# Designing an antibody against the ATP synthase epsilon chain

The target is the ATP synthase epsilon chain from *Psychromonas*: MAAQIQLKILLPYATFAEKLDVERIVAETNLGFIGILPNRLDCSAVLTAGIFCYQCKNKAEVFIAVDQGILVKTGFNVLVSVRRAIGQADLSRLHALVKKEFLVVDENEKRLQATMVKLETGFLRQLGNFQHQ

The starting antibody Fv, with its heavy (H:) and light (L:) chains each numbered sequentially: VH: DVQLQESGPSLVKPSQTLSLTCSVTGDSIADEAWSWIRKFPGNRLEYMGYVEDKETIYYNPSLKSRISITRDTSKNQYYLDLNSVTTEDTATYYCANGSLDYWGQGTLVTVSA VL: DIVLTQSPATLSVTPGNSVSLSCRASQSVFAFLHWYQQKSHESPRLLIKFTNDRESGIPSRFSGSGSGTDFTLSINSVETEDFGMYFCQQDLLGLYTFGGGTKLEIK

Here is the predicted structure of the unmutated complex.
Amino acid sequence: MAAQIQLKILLPYATFAEKLDVERIVAETNLGFIGILPNRLDCSAVLTAGIFCYQCKNKAEVFIAVDQGILVKTGFNVLVSVRRAIGQADLSRLHALVKKEFLVVDENEKRLQATMVKLETGFLRQLGNFQHQ
Amino acid sequence: DVQLQESGPSLVKPSQTLSLTCSVTGDSIADEAWSWIRKFPGNRLEYMGYVEDKETIYYNPSLKSRISITRDTSKNQYYLDLNSVTTEDTATYYCANGSLDYWGQGTLVTVSA
Amino acid sequence: DIVLTQSPATLSVTPGNSVSLSCRASQSVFAFLHWYQQKSHESPRLLIKFTNDRESGIPSRFSGSGSGTDFTLSINSVETEDFGMYFCQQDLLGLYTFGGGTKLEIK
């Protein structure tokens, strides 16, 4: 089998998702977006409220709205620990869920406006140069 | 070994709907994404979209008002419908798997009066 | 929209010589850049995945490099079967686009 990521997404009191056949991950960190492949260097990152994406070979991309947390890659294992997560395949609905559920708490919503522009106008197409208790 | 084969009309009149079928053998289409791509005269490739299941579908924004991709797992087939075609839709149409490493042989569809 | 710009549009080469084909993305695609070959009357053939991961059965004279916005497909010692079209393709977050292609032809 080609090298694949073993992904586990944890909430404080439950496992949100576990996938053993992930080909790639894109996550929003405090330092910008990062792309993760199986055969790349180990890393750790601080996740910000936003979109987390993974894809298994020959499958549709899976989009997950996540709250703040951490991501750790060790070998082929990626462990994601976030405060909240909401899964949705449809990015348009995921925009609404992020705005409604995660960003409303943060009334200083310069981040909200920036996040929405990313999600609507080209965020899915533009990830490289950048990056709510 | 996965094999894909496009079928459908080679000539379609303007304003009609272009309908193509992709027959997949060697693997089940269930639980995977399946793509349509087209190549215009002049060698420009355009990704059209994919279908995975009834709620997991992607359409290229440039086509989203006209395109429908559906599937029938009992026949191991998936389908492309492109509405209101014009001569600018003349292209070779390919079906392919989700990661684009298995392609059908392609079918030329000409749109003319 | 992520635009992939391939250059040159046409590259004439004598078999045995080496060439490099360029693909430039309008914004970073990380390493999510793939290369395809398409010969006349054939379907596209995946050569290289994720920038530099050569597909099974692809000759070692093909190699890829780059990251972010600038990517290169290199063909060391071109053979007569290598002539045809070469496309780059990116699939960052479902935003699947192709470059305009480079035609590799005999000089």

All structures and outcomes here are model predictions, and none was measured experimentally.

## The heavy-chain loops and their light-chain neighbours

What happens if H:N97K, H:D101T, L:F32Y and L:G94R are made together? The variant is far less likely to bind, by the model, and the start remains the working design. In the starting complex, CDR-H3 meets a target loop, with H:Asn97 hydrogen-bonding to Asn58 and H:Asp101 forming a salt bridge with Lys57 (unprefixed residues are the target's). L:Phe32 rests against Arg24, Val26 and Leu37, while the L:Gly94 backbone bonds to Glu61. The variant cannot be placed reliably. Adding positive charge near a lysine-rich loop may hurt, but no mutation is tested alone.

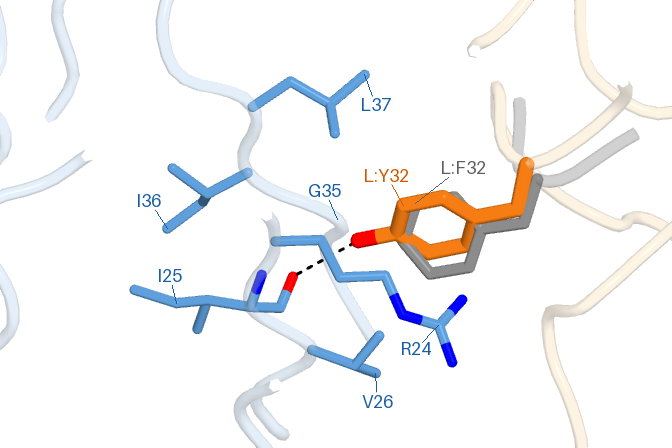
L:F32Y near target Arg24, Val26 and Leu37, with the old side chain gray, the new one orange and target residues blue. In every panel, a dashed line is a polar contact in that particular model; a bond that most other predictions lack is treated as absent in the text.

How does the combination H:D31S, H:G98T, H:D101K and L:F30Y fare? It is predicted to bind much worse and is dropped. H:Asp31 had a backbone hydrogen bond to Lys59, H:Gly98 grazed Asn58, and L:Phe30 covered Phe33, Ile34 and Gly35. Lysine at H:101 would turn attraction to Lys57 into repulsion, though without a dependable structure that remains one suspect among four.

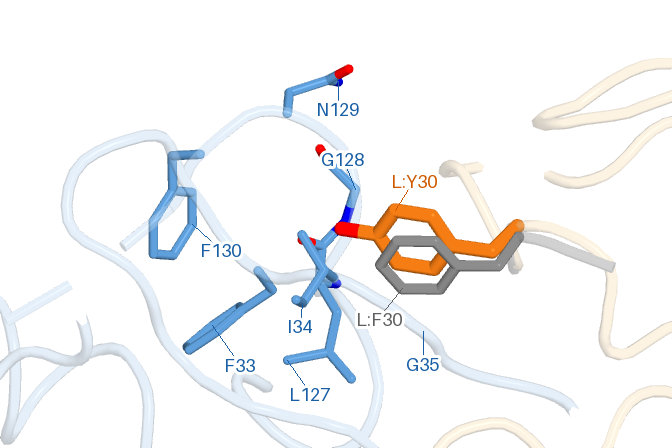
L:F30Y laid onto the earlier design's pose, beside target Phe33, Ile34 and Gly35.

What about a single mutation in CDR-H2, H:T56V? It is expected to reduce affinity, so threonine stays. Valine has nearly the same shape, with a methyl in place of the hydroxyl, and both residues only brush Ala60. The contacts do not explain the loss.

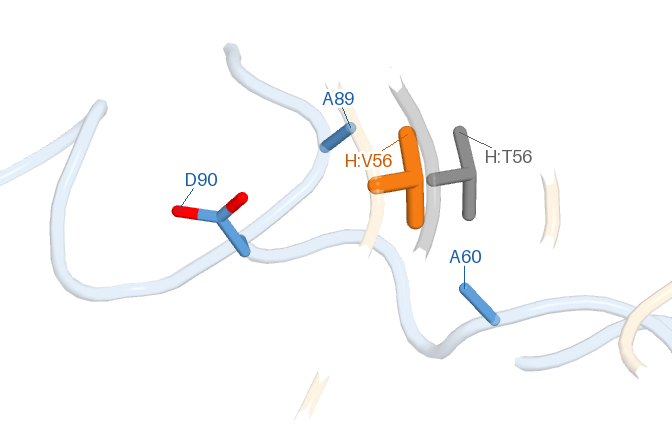
H:T56V near target Ala60, Ala89 and Asp90.

Where do H:Y50T, H:S99A, L:S28Y and L:L95F take the design? The result is far inferior by the score and is set aside. H:Tyr50 lay against Ala60, and H:Ser99 bonded to Asn58 through both backbone and side chain. L:Ser28 had no lasting contact, and L:Leu95 just reached Gln126. No trustworthy pose emerges. Losing the ring and the serine hydroxyl could loosen the heavy chain's hold, but the two new aromatics may also contribute.

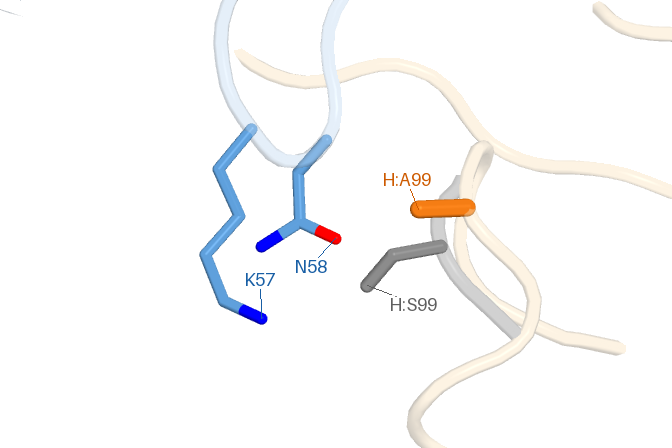
H:S99A laid onto the earlier design's pose, beside target Lys57 and Asn58.

## The light chain against the target's strands

What does L:L92T do in CDR-L3? It is expected to enhance affinity, and it enters the working design. Leucine made only glancing contact with Arg24 and Val26, whereas threonine's backbone hydrogen-bonds to Arg24. The salt bridge from L:Asp91 to Arg24 disappears, but three phenylalanines gain contacts: L:Phe30 with Val26, L:Phe32 with Gly35 and L:Phe50 with Arg24. The smaller residue may let the light chain settle closer.

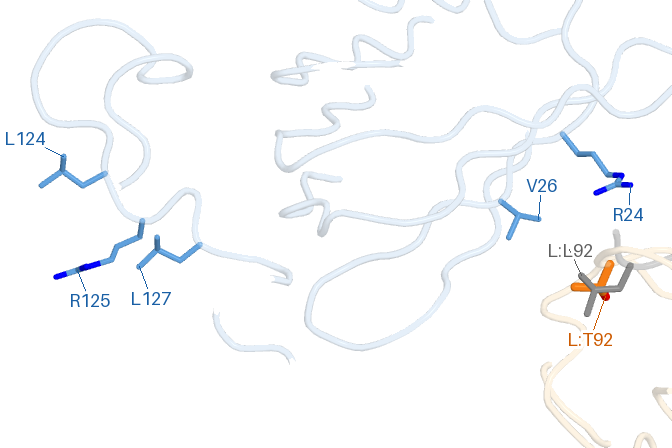
L:L92T near target Arg24 and Val26.

And L:F30A, in CDR-L1? This variant is expected to be a much weaker binder and is not kept. The ring spanned Val26, Phe33, Ile34 and Gly35; alanine scarcely reaches Gly35, and the antibody shifts position. A methyl group is probably too small to cover this hydrophobic patch.

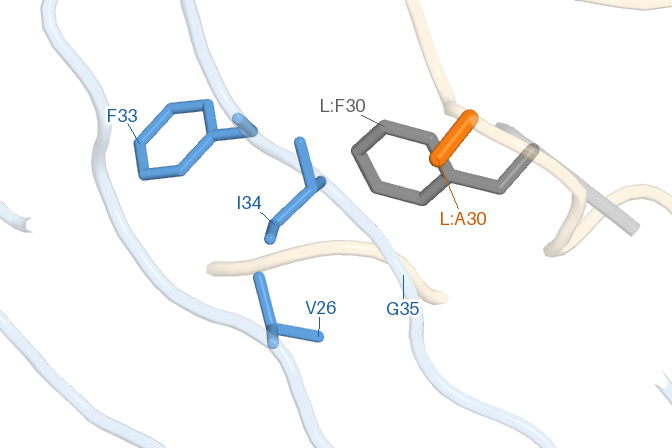
L:F30A beside target Val26, Phe33, Ile34 and Gly35.

What follows from combining H:D31G, L:F32R, L:F50L and L:Y96H? Predicted binding is far worse, leaving the working design unchanged. The mutations alter H:Asp31 beside Lys59, remove the L:Tyr96 hydroxyl that bonded to Gln55, and replace both rings lying over Arg24 and Leu37. The new pose is too uncertain to read. Arginine at L:32 would bring like charge toward Arg24, although its share of the loss is unknown.

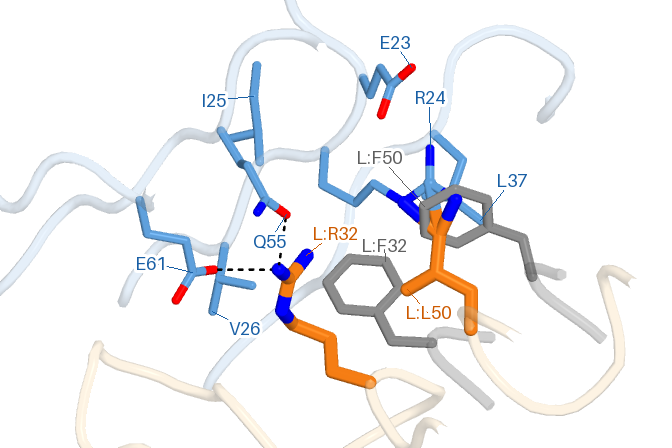
L:F32R and L:F50L near target Glu23, Arg24, Val26 and Leu37.

## CDR-L3 and its surroundings

What if L:Y96F is made alone? The variant is about equally likely to bind, by the model, and tyrosine is retained. Without the hydroxyl, the bond to Gln55 goes and the residue has no persistent target contact. Meanwhile Arg24 trades its bond to L:Thr92 for the salt bridge with L:Asp91. The Gln55 bond seems dispensable, or else that exchange compensates.

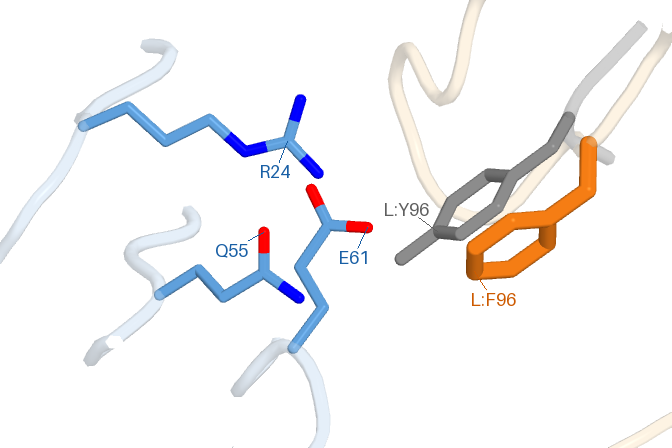
L:Y96F near target Arg24, Gln55 and Glu61.

How does the model respond to L:L95Q? It predicts better binding, and glutamine joins L:Thr92 in the working design. Neither leucine nor glutamine holds a steady target contact here. The L:Asp91 salt bridge returns, while L:Thr92 loses its bond to Arg24 and L:Phe32 leaves Gly35. Much the same exchange brought no gain in the previous step, so the contacts offer little explanation. A polar side chain may simply suit this position better.

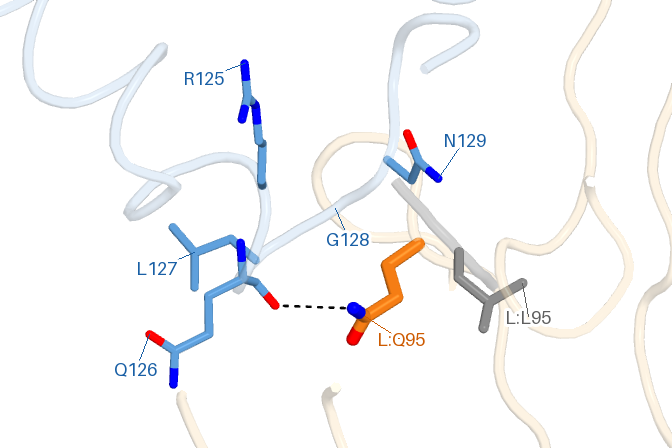
L:L95Q, with the old binder laid onto the new pose, near target Arg125, Gln126 and Leu127.

Does lengthening an acid by one carbon, L:D91E, change anything? Affinity is expected to stay about the same, and the mutation is not adopted. Glutamate keeps the backbone hydrogen bond and salt bridge to Arg24 and also lies against that residue. L:Phe32 regains Gly35, and L:Leu93 reaches Phe33. Extra contacts evidently need not improve a prediction.

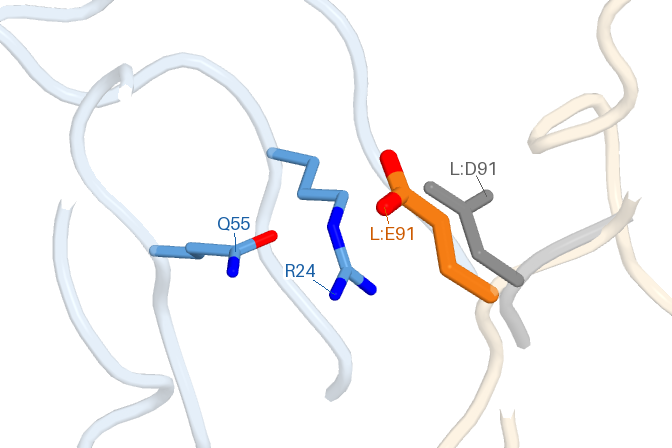
L:D91E beside target Arg24 and Gln55.

## Both chains around the binding site

What becomes of a design carrying H:D31S, H:E32Q, L:F32H and L:L93M? It is much less likely to bind, by the model, and goes no further. The CDR-H1 mutations remove two negative charges, one at the residue bonded to Lys59 and one resting on Asn58. The light-chain pair puts a more polar ring and a more flexible side chain where phenylalanine and leucine covered Val26. Poorer packing there is plausible, but with no reliable complex the causes cannot be separated.

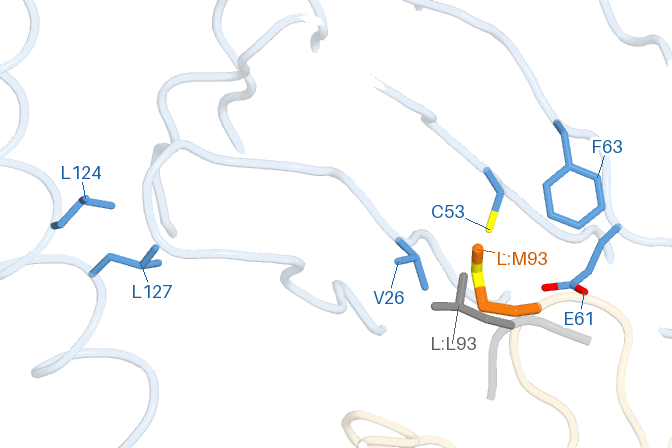
L:L93M near target Val26, Cys53, Glu61 and Phe63.

And if H:E32K, H:E52Q, L:N52D and L:D91H arrive together? This variant is expected to be a stronger binder, and all four enter the working design. L:Asn52 hardly met Arg40, but aspartate forms a salt bridge with it. L:His91 gives up the salt bridge to Arg24 and keeps the backbone bond. Its ring, able to donate and accept hydrogen bonds, now bonds to and presses against both Arg24 and Glu61. The L:Leu93 backbone also bonds to Glu61.

On the heavy chain, H:Gln52 keeps the bond to the Ala60 backbone but no longer leans on Lys59. H:Lys32 only skims Asn58 and Lys59, and H:Asp31 loses its bond. The light-chain contacts look like the source of the gain, though no mutation is isolated.

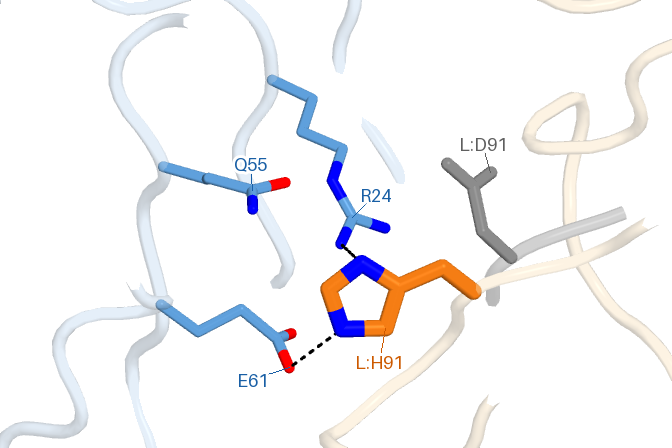
L:D91H near target Arg24, Gln55 and Glu61.

What does L:F30V do in this background? It is roughly level by the score, and phenylalanine stays. Valine holds only Phe33 of the patch the ring covered. L:Thr92 regains its bond to Arg24 and L:Leu93 meets Phe63, while L:His91 packs less against Arg24 and L:Leu93 loses its Glu61 bond. Valine may supply enough hydrophobic bulk where alanine did not, although the intervening mutations could also explain the tolerance.

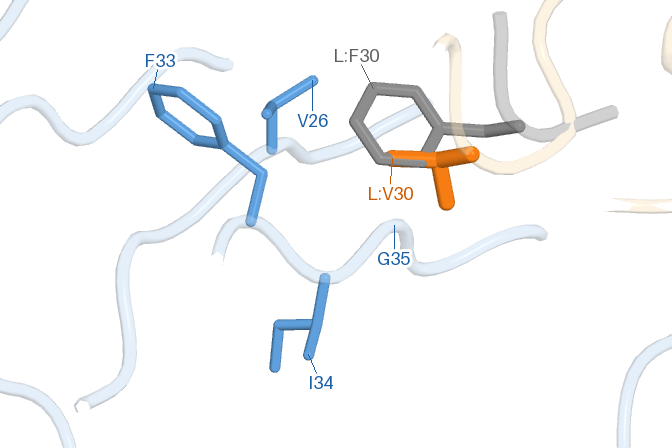
L:F30V beside target Val26, Phe33, Ile34 and Gly35.

How do H:Y50V, H:G98E, L:F30Y and L:A31V work out? They are expected to reduce affinity and are not carried forward. H:Val50 loses tyrosine's contact with Ala60, which H:Gln52 and H:Thr56 now lean on. L:Tyr30 keeps Val26 and Phe33 but lets go of Ile34 and Gly35. H:Glu98 bonds to Gln55 and lies against Asn58, yet H:Ser99 loses its bond to the Asn58 backbone. L:Val31 sits more firmly on Leu37 and Arg40 than alanine did. The losses apparently outweigh the gains, but none can be singled out.

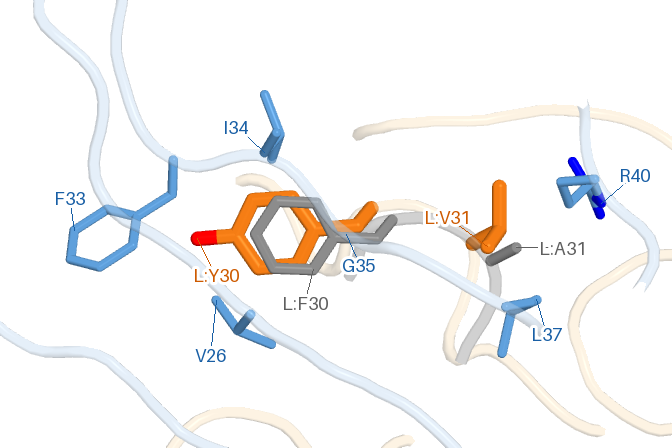
L:F30Y and L:A31V near target Val26, Phe33, Ile34, Gly35, Leu37 and Arg40.

## What the target asks of a binder

The best design carries H:E32K, H:E52Q, L:N52D, L:D91H, L:L92T and L:L95Q, and is predicted to bind far better than the start: VH: DVQLQESGPSLVKPSQTLSLTCSVTGDSIADKAWSWIRKFPGNRLEYMGYVQDKETIYYNPSLKSRISITRDTSKNQYYLDLNSVTTEDTATYYCANGSLDYWGQGTLVTVSA VL: DIVLTQSPATLSVTPGNSVSLSCRASQSVFAFLHWYQQKSHESPRLLIKFTDDRESGIPSRFSGSGSGTDFTLSINSVETEDFGMYFCQQHTLGQYTFGGGTKLEIK

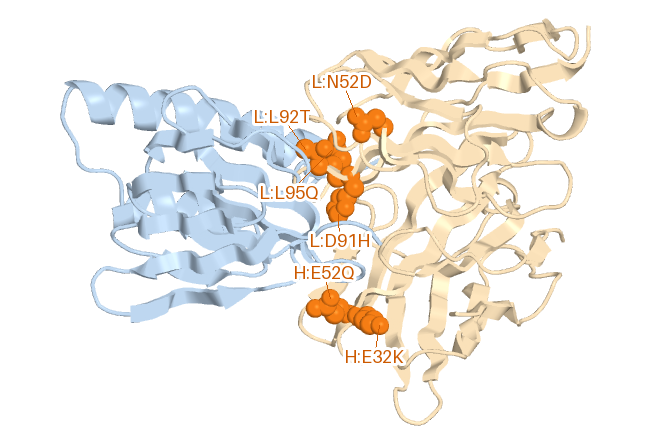
The whole final complex, with the target pale blue, the binder pale orange and side chains that differ from the start as orange spheres.

Along the loop from Lys57 to Ala60, the predictions favor mostly polar heavy-chain partners. H:Asn97, H:Ser99 and the H:Ala33 backbone bond to Asn58, H:Asp101 pairs with Lys57, and H:Gln52 and H:Tyr50 hold Ala60.

Over the strands and Leu37, they favor hydrophobic light-chain residues: phenylalanines at L:32 and L:50, leucine at L:93, and phenylalanine or valine at L:30. Around these, the preferred design has an acid at L:52 facing Arg40, histidine at L:91 linking Arg24 and Glu61, glycine at L:94 bonding to Glu61 through its backbone, and polar residues at L:92 and L:95.

The clearest things to avoid are alanine at L:30 and valine at H:56, each predicted to be worse on its own. The predictions also disfavor replacing L:Phe32, H:Tyr50 or H:Asp101, although that evidence comes only from combined mutations.